# Designing a minibinder against a Thermus scotoductus phosphohexomutase

A protein surface that mixes hydrocarbon side chains with charged groups and exposed backbone poses a chemical problem. A binder gains by covering nonpolar surface, but pays for each polar group it takes out of water without supplying a partner. Our site is such a surface, built from helix, strand and loop. It belongs to an alpha-D-phosphohexomutase alpha/beta/alpha domain-containing protein from Thermus scotoductus, and the sequence shown may be a single domain of it.

Target: MRIRFGTEGFRGVIGKEFTFDVIRHLAGAYGLFLQERGETRVVVGHDTRFMAETFGRAFAAHLSGMGLEVFLLKGPVPTPLLSFAVRHLEAGGGVMVTASHNPPEYLGVKFKDSTGGPLAPESYKVLETLLLKKGPFKERPLCTRQNLHRA

Starting minibinder, 63 residues: SQKEKVRKIIKDYLEFAKEEGITPEEAKKHLKQFLKILEATGEVKISEEEFMKEVDEFIEENQ

All structures and changes in binding described here are computed, and none is measured. Each variant is made from the running best and compared with it. The starting design has no reliably predicted position on the target.

## The binder's second helix

The first edit is phenylalanine 34 to histidine, in the binder's second helix. Without a dependable starting pose, we cannot say what Phe34 touches. With histidine in place, predicted binding is weaker than for the running best. This variant also lacks a settled pose, so no contacts explain the loss.

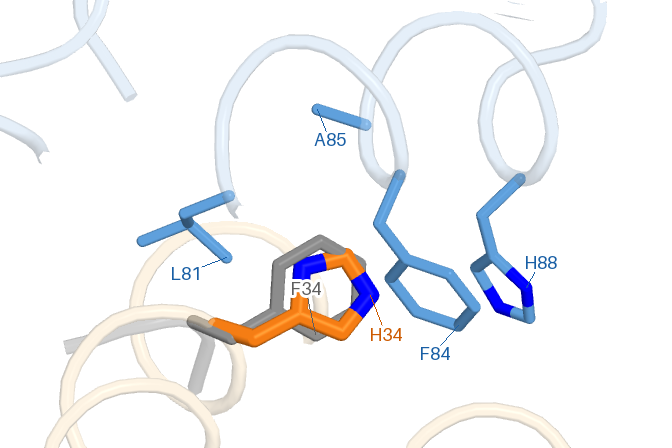
Binder phenylalanine 34 to histidine near target Leu81, Phe84, Ala85 and His88, with the old side chain gray, the new one orange and the target's residues blue. Here and below, any dashes link polar atoms that lie close in one sampled model; the text goes by what most predictions agree on, which may be fewer bonds.

One turn along comes leucine 38 to phenylalanine, where the old side chain's partners are likewise unknown. The predicted outcome is a loss of binding. The larger, aromatic residue yields no trustworthy complex, and the cause stays open.

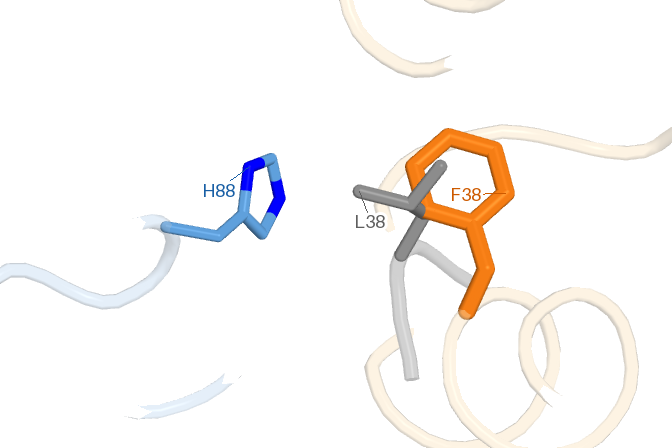
Binder leucine 38 to phenylalanine, with target His88.

The binder is next altered by threonine 41 to isoleucine, at the end of the same helix, again with no known contacts to start from. Its predicted grip on the target tightens. A credible pose now appears, with Ile41 against target Phe71. Both residues branch at the beta carbon, but isoleucine has hydrocarbon where threonine has a hydroxyl, which probably suits an aromatic neighbor better. Ile41 is carried forward.

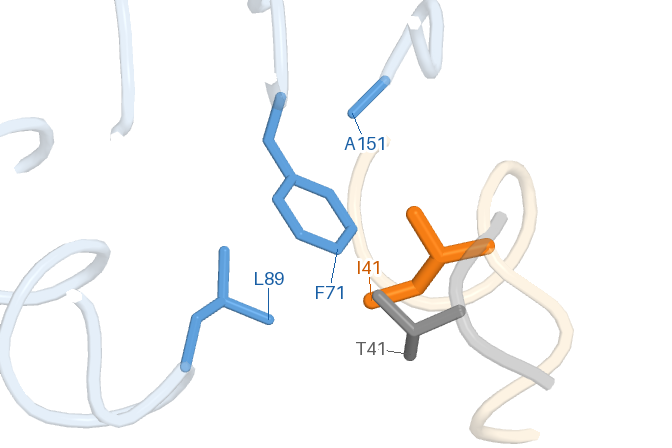
Binder threonine 41 to isoleucine, with target Phe71, Leu89 and Ala151.

## Facing the target's helical surface and its flanks

Phenylalanine 34 to histidine is now tried in the Ile41 design, where Phe34 rests against Leu81, Phe84, Ala85 and His88 on a target helix. The variant's predicted binding falls far short of the running best, and the pose becomes uncertain. In this arrangement, a smaller, more polar ring is probably a poor cover for that largely nonpolar patch.

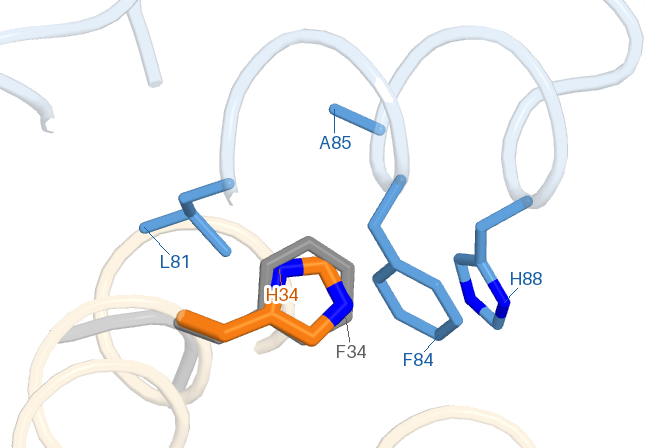
Binder phenylalanine 34 to histidine, with target Leu81, Phe84, Ala85 and His88.

The next variant combines aspartate 12 to glutamate, leucine 38 to methionine and glutamate 43 to glutamine. Asp12, in the binder's first helix, touches target Phe84. Leu38 and the loop residue Glu43 both touch target His88, and Glu43 also hydrogen bonds to it. Upon these edits, the complex is predicted to form less readily. No reliable pose remains. Disturbing the contacts around His88 may matter, but the loss cannot be assigned to any one edit.

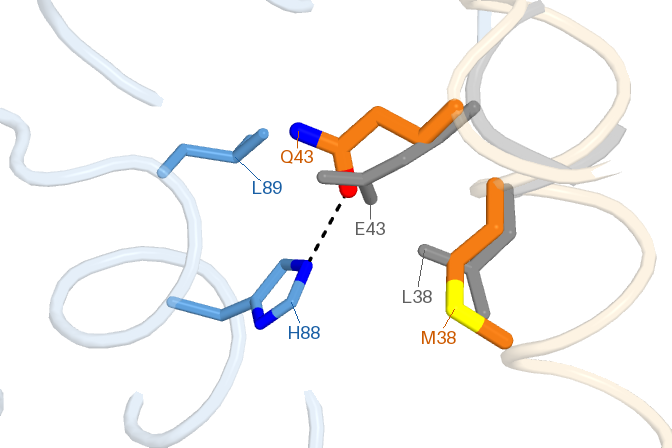
Binder glutamate 43 to glutamine and leucine 38 to methionine, with target His88 and Leu89.

Isoleucine 37 to valine shortens a binder side chain that meets Leu73 and Ala151, both on target strands. With valine in place, computed binding is weaker than for the running best. Val37 keeps the same partners, but with one carbon fewer it probably fills the space less well in this pose.

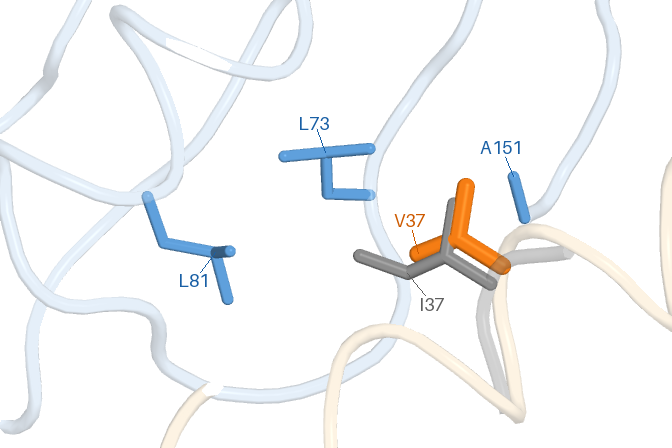
Binder isoleucine 37 to valine, with target Leu73, Leu81 and Ala151.

Leucine 38 to phenylalanine returns, now with Leu38 modelled against target His88. The predicted outcome is a large loss of binding. The binder no longer has a well-defined position, possibly because a rigid ring cannot fit where leucine sits while its neighbors stay as they are.

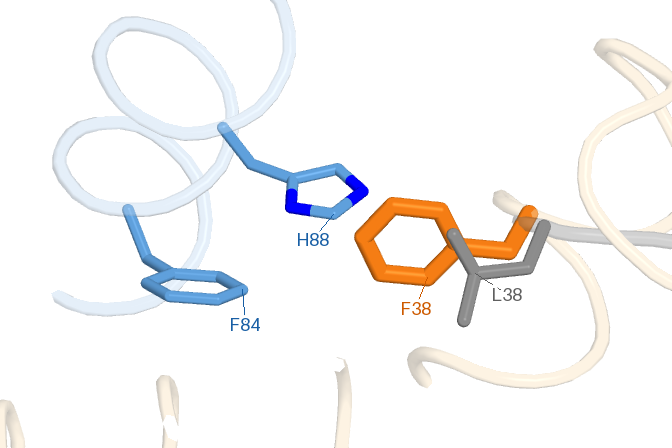
Binder leucine 38 to phenylalanine, with target Phe84 and His88.

The binder is then altered by glutamine 33 to phenylalanine. Gln33 hydrogen bonds to the backbone of Pro76, in a target loop, and touches Val77 and Leu81. The modelled grip loosens greatly, and the pose is no longer dependable. Phenylalanine cannot donate that hydrogen bond, so it may deprive the backbone carbonyl of a partner while also crowding the loop.

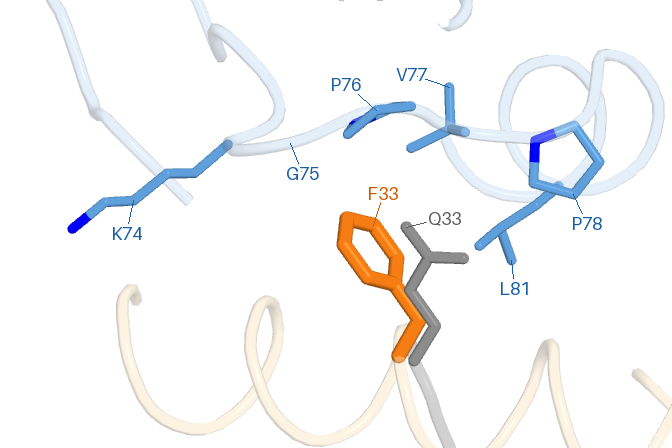
Binder glutamine 33 to phenylalanine, with target Pro76, Val77, Pro78 and Leu81.

Isoleucine 41 to asparagine replaces the binder side chain that meets target Phe71. This variant is predicted to bind far more weakly than the running best. Its placement is unresolved, as it was with threonine here, which suggests that a small polar side chain is ill suited to this nonpolar spot.

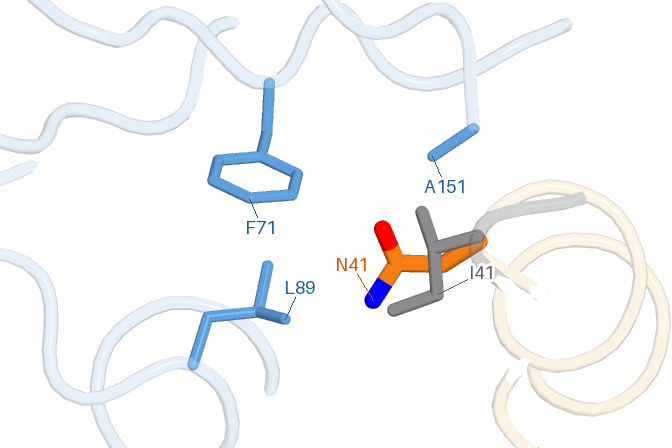
Binder isoleucine 41 to asparagine, with target Phe71, Leu89 and Ala151.

## Around target Phe84

Aspartate 12 to asparagine removes a negative charge from the binder's first helix, where Asp12 lies against target Phe84. Upon this edit, the complex is predicted to form more readily. Asn12 keeps the Phe84 contact, while binder Phe16 gains target Arg87 and binder Ile41 gains target Ala151. A neutral amide is cheaper to withdraw from water than a carboxylate, which plausibly lets the binder settle closer. Asn12 is carried forward.

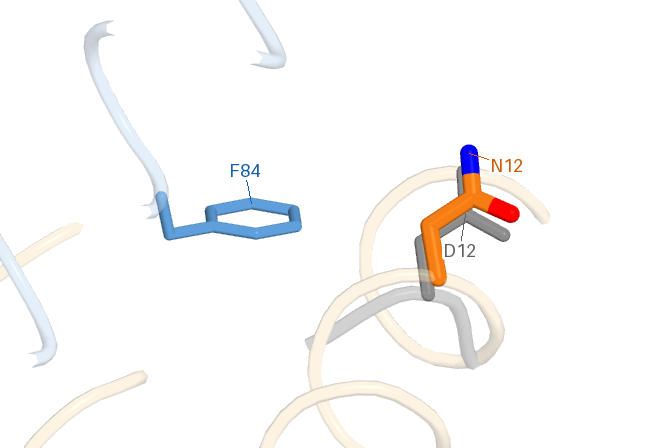
Binder aspartate 12 to asparagine, with target Phe84.

Phenylalanine 34 to histidine is tested on this new background, where Phe34 still covers target Leu81, Phe84, Ala85 and His88. With histidine in place, predicted binding is much weaker than for the running best. The pose again becomes unreliable, so Asn12 apparently does not make up for losing the phenyl ring.

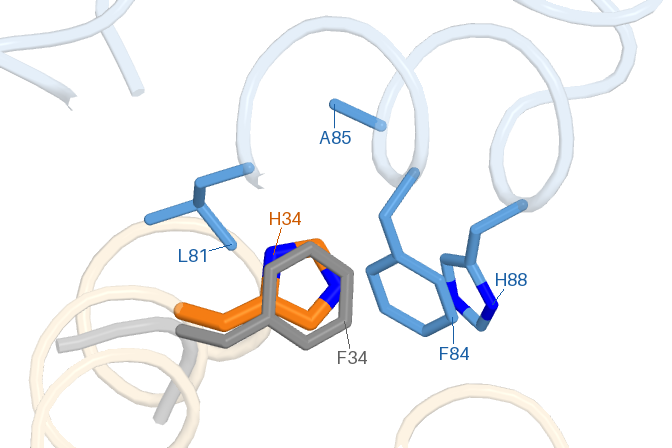
Binder phenylalanine 34 to histidine in the Asn12 design, with target Leu81, Phe84, Ala85 and His88.

## Along the second helix's contact face

Isoleucine 41 to methionine lengthens a binder side chain that now touches target Phe71 and Ala151. The computed outcome is a loss of binding. Met41 keeps both partners and reaches Leu89 as well, so the contacts alone do not explain the result. One possibility is that a flexible, unbranched chain costs more to hold still than the added contact repays.

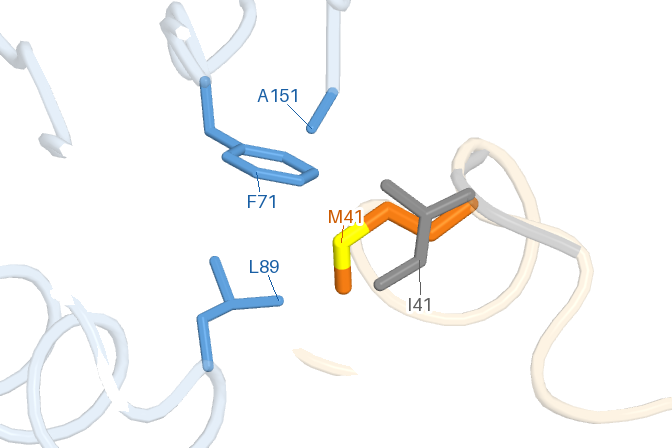
Binder isoleucine 41 to methionine, with target Phe71, Leu89 and Ala151.

The binder is altered by isoleucine 37 to arginine, at the position facing target Leu73 and Ala151. Its predicted grip loosens sharply, and no convincing pose survives. Arginine probably pushes a long, charged side chain into a nonpolar space, and the nearby target Lys74 carries the same charge.

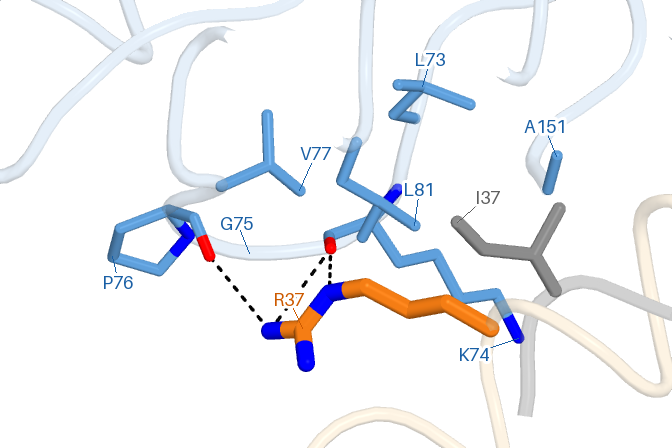
Binder isoleucine 37 to arginine, with target Leu73, Lys74, Leu81 and Ala151.

Phenylalanine 34 to glutamine puts a flexible amide in place of the ring lying on target Leu81, Phe84, Ala85 and His88. The variant's predicted binding is far below that of the running best, and its position is uncertain. Together with the histidine variants, this suggests that the patch needs a large hydrophobic cover, which nothing else in this design supplies.

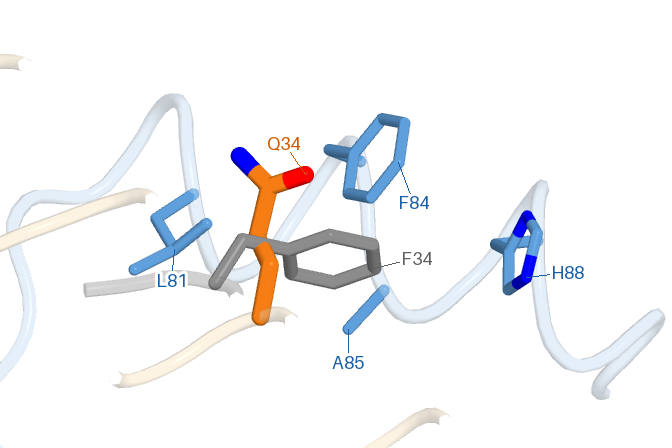
Binder phenylalanine 34 to glutamine, with target Leu81, Phe84, Ala85 and His88.

Isoleucine 41 to leucine moves the branch point of the side chain touching target Phe71 and Ala151. Upon this edit, the modelled complex forms more readily. Leu41 has the same partners, so the contacts give no direct explanation. Leucine may fit more comfortably, and it generally favors a helix more than isoleucine does. Leu41 is carried forward.

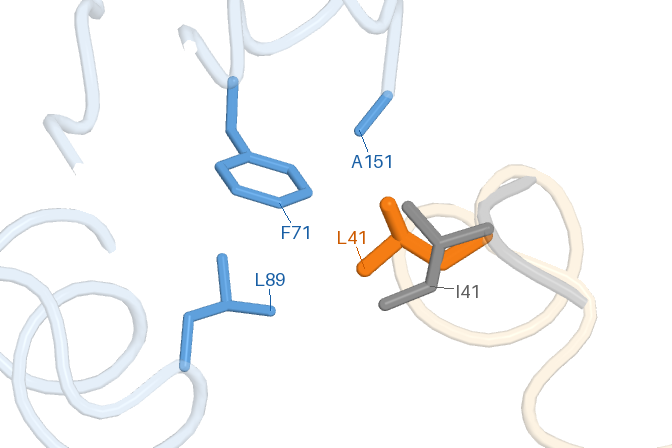
Binder isoleucine 41 to leucine, with target Phe71, Leu89 and Ala151.

Now phenylalanine 34 to histidine, isoleucine 37 to valine and leucine 38 to phenylalanine are made together. Beforehand, Phe34 covers target Leu81, Phe84, Ala85 and His88, Ile37 meets Leu73 and Ala151, and Leu38 meets His88. With all three edits in place, predicted binding is stronger than for the running best.

The binder shifts on the target. His34 hydrogen bonds to the Pro76 backbone and touches Pro78 and Leu81. Val37 meets Lys74, Leu81 and Ala151, while Phe38 lies on Leu81 and Phe84. In the first helix, binder Ile9 gains target Phe84, Phe16 gains Ser83, and Glu19 forms a salt bridge with Arg87. Binder Gln33 gives up its Pro76 hydrogen bond and its Leu81 contact, and Leu41 leaves Phe71.

The jobs appear to be redistributed: Phe38 supplies the aromatic cover that Phe34 provided, and His34 takes over the hydrogen bond from Gln33. Each edit lowered predicted binding when made alone in earlier designs, which suggests that they depend on one another. None was tried alone alongside Leu41, however, so that residue may also contribute. All three are carried forward.

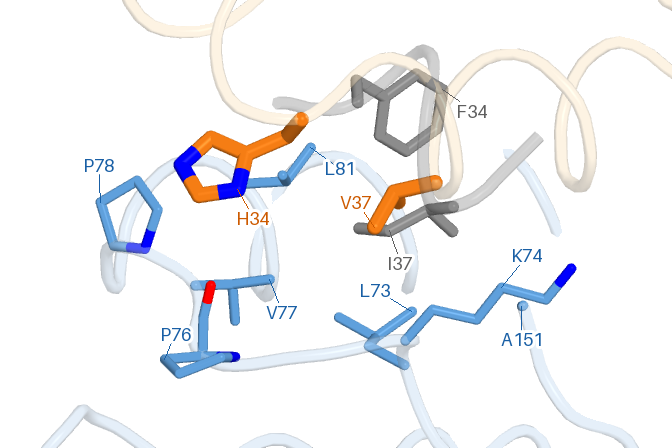
Binder phenylalanine 34 to histidine and isoleucine 37 to valine, with the old binder laid onto the new pose, near target Leu73, Lys74, Pro76, Pro78, Leu81 and Ala151.

## The binder's first helix

Phenylalanine 16 to histidine changes a binder ring that touches target Pro80, Ser83, Phe84 and Arg87. The predicted outcome is no real change in binding. His16 keeps Ser83 and Phe84, loses Arg87, and hydrogen bonds to the Pro80 backbone. The new bond may roughly offset the lost packing. The running best retains Phe16.

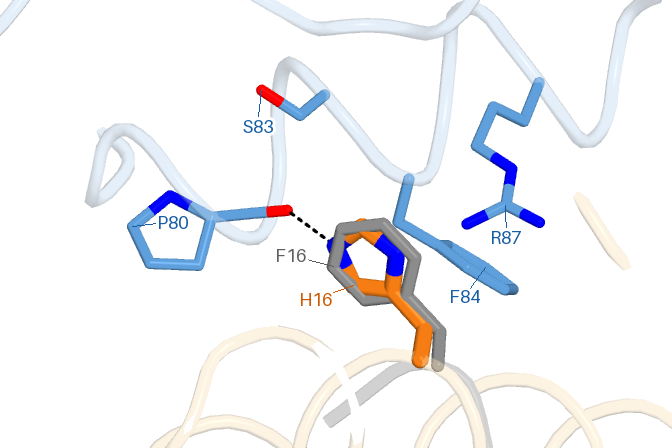
Binder phenylalanine 16 to histidine, with target Pro80, Ser83, Phe84 and Arg87.

## The whole interface

The best design overall carries Asn12, His34, Val37, Phe38 and Leu41. It is predicted to bind far better than the starting design, and its interface is modelled with confidence.

Final sequence: SQKEKVRKIIKNYLEFAKEEGITPEEAKKHLKQHLKVFEALGEVKISEEEFMKEVDEFIEENQ

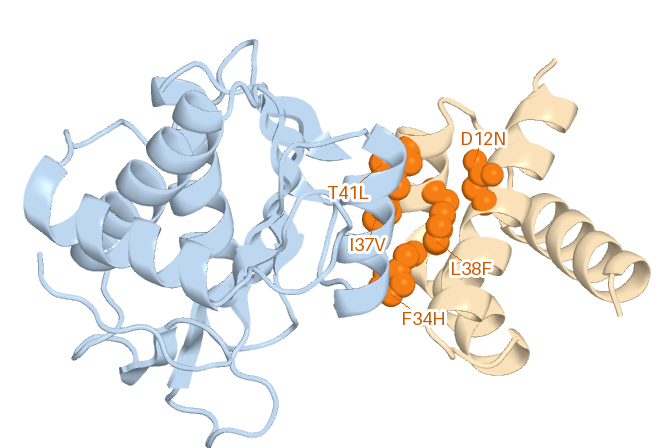
The whole final complex, with the target pale blue, the binder pale orange and the side chains that differ from the start as orange spheres.

The predictions favor a binder that covers target Leu81 and Phe84 with an aromatic ring, here Phe38, and surrounds Phe84 further with Ile9, Asn12, Tyr13 and Phe16. At binder position 12, neutral asparagine is preferred to aspartate. Position 41 favors a branched hydrocarbon, with leucine the best of those tried. In the final pose it meets target Phe84, Ala85, His88 and Leu89, and its backbone hydrogen bonds to His88. Position 37 suits a compact nonpolar residue near target Ala151.

Polar groups appear welcome where they have partners: binder His34 at the target's Pro76 backbone, and binder Glu19 at target Arg87. Position 16 accepts phenylalanine or histidine about equally.

The predictions argue against small polar residues or methionine at binder position 41 and against arginine at 37. They also disfavor phenylalanine at 33 while that position supplies the backbone hydrogen bond, and a polar residue at 34 unless another ring takes over its patch. Positions 34, 37 and 38 are best chosen together, because the side chain each one needs appears to depend on how the binder's helix sits on the target.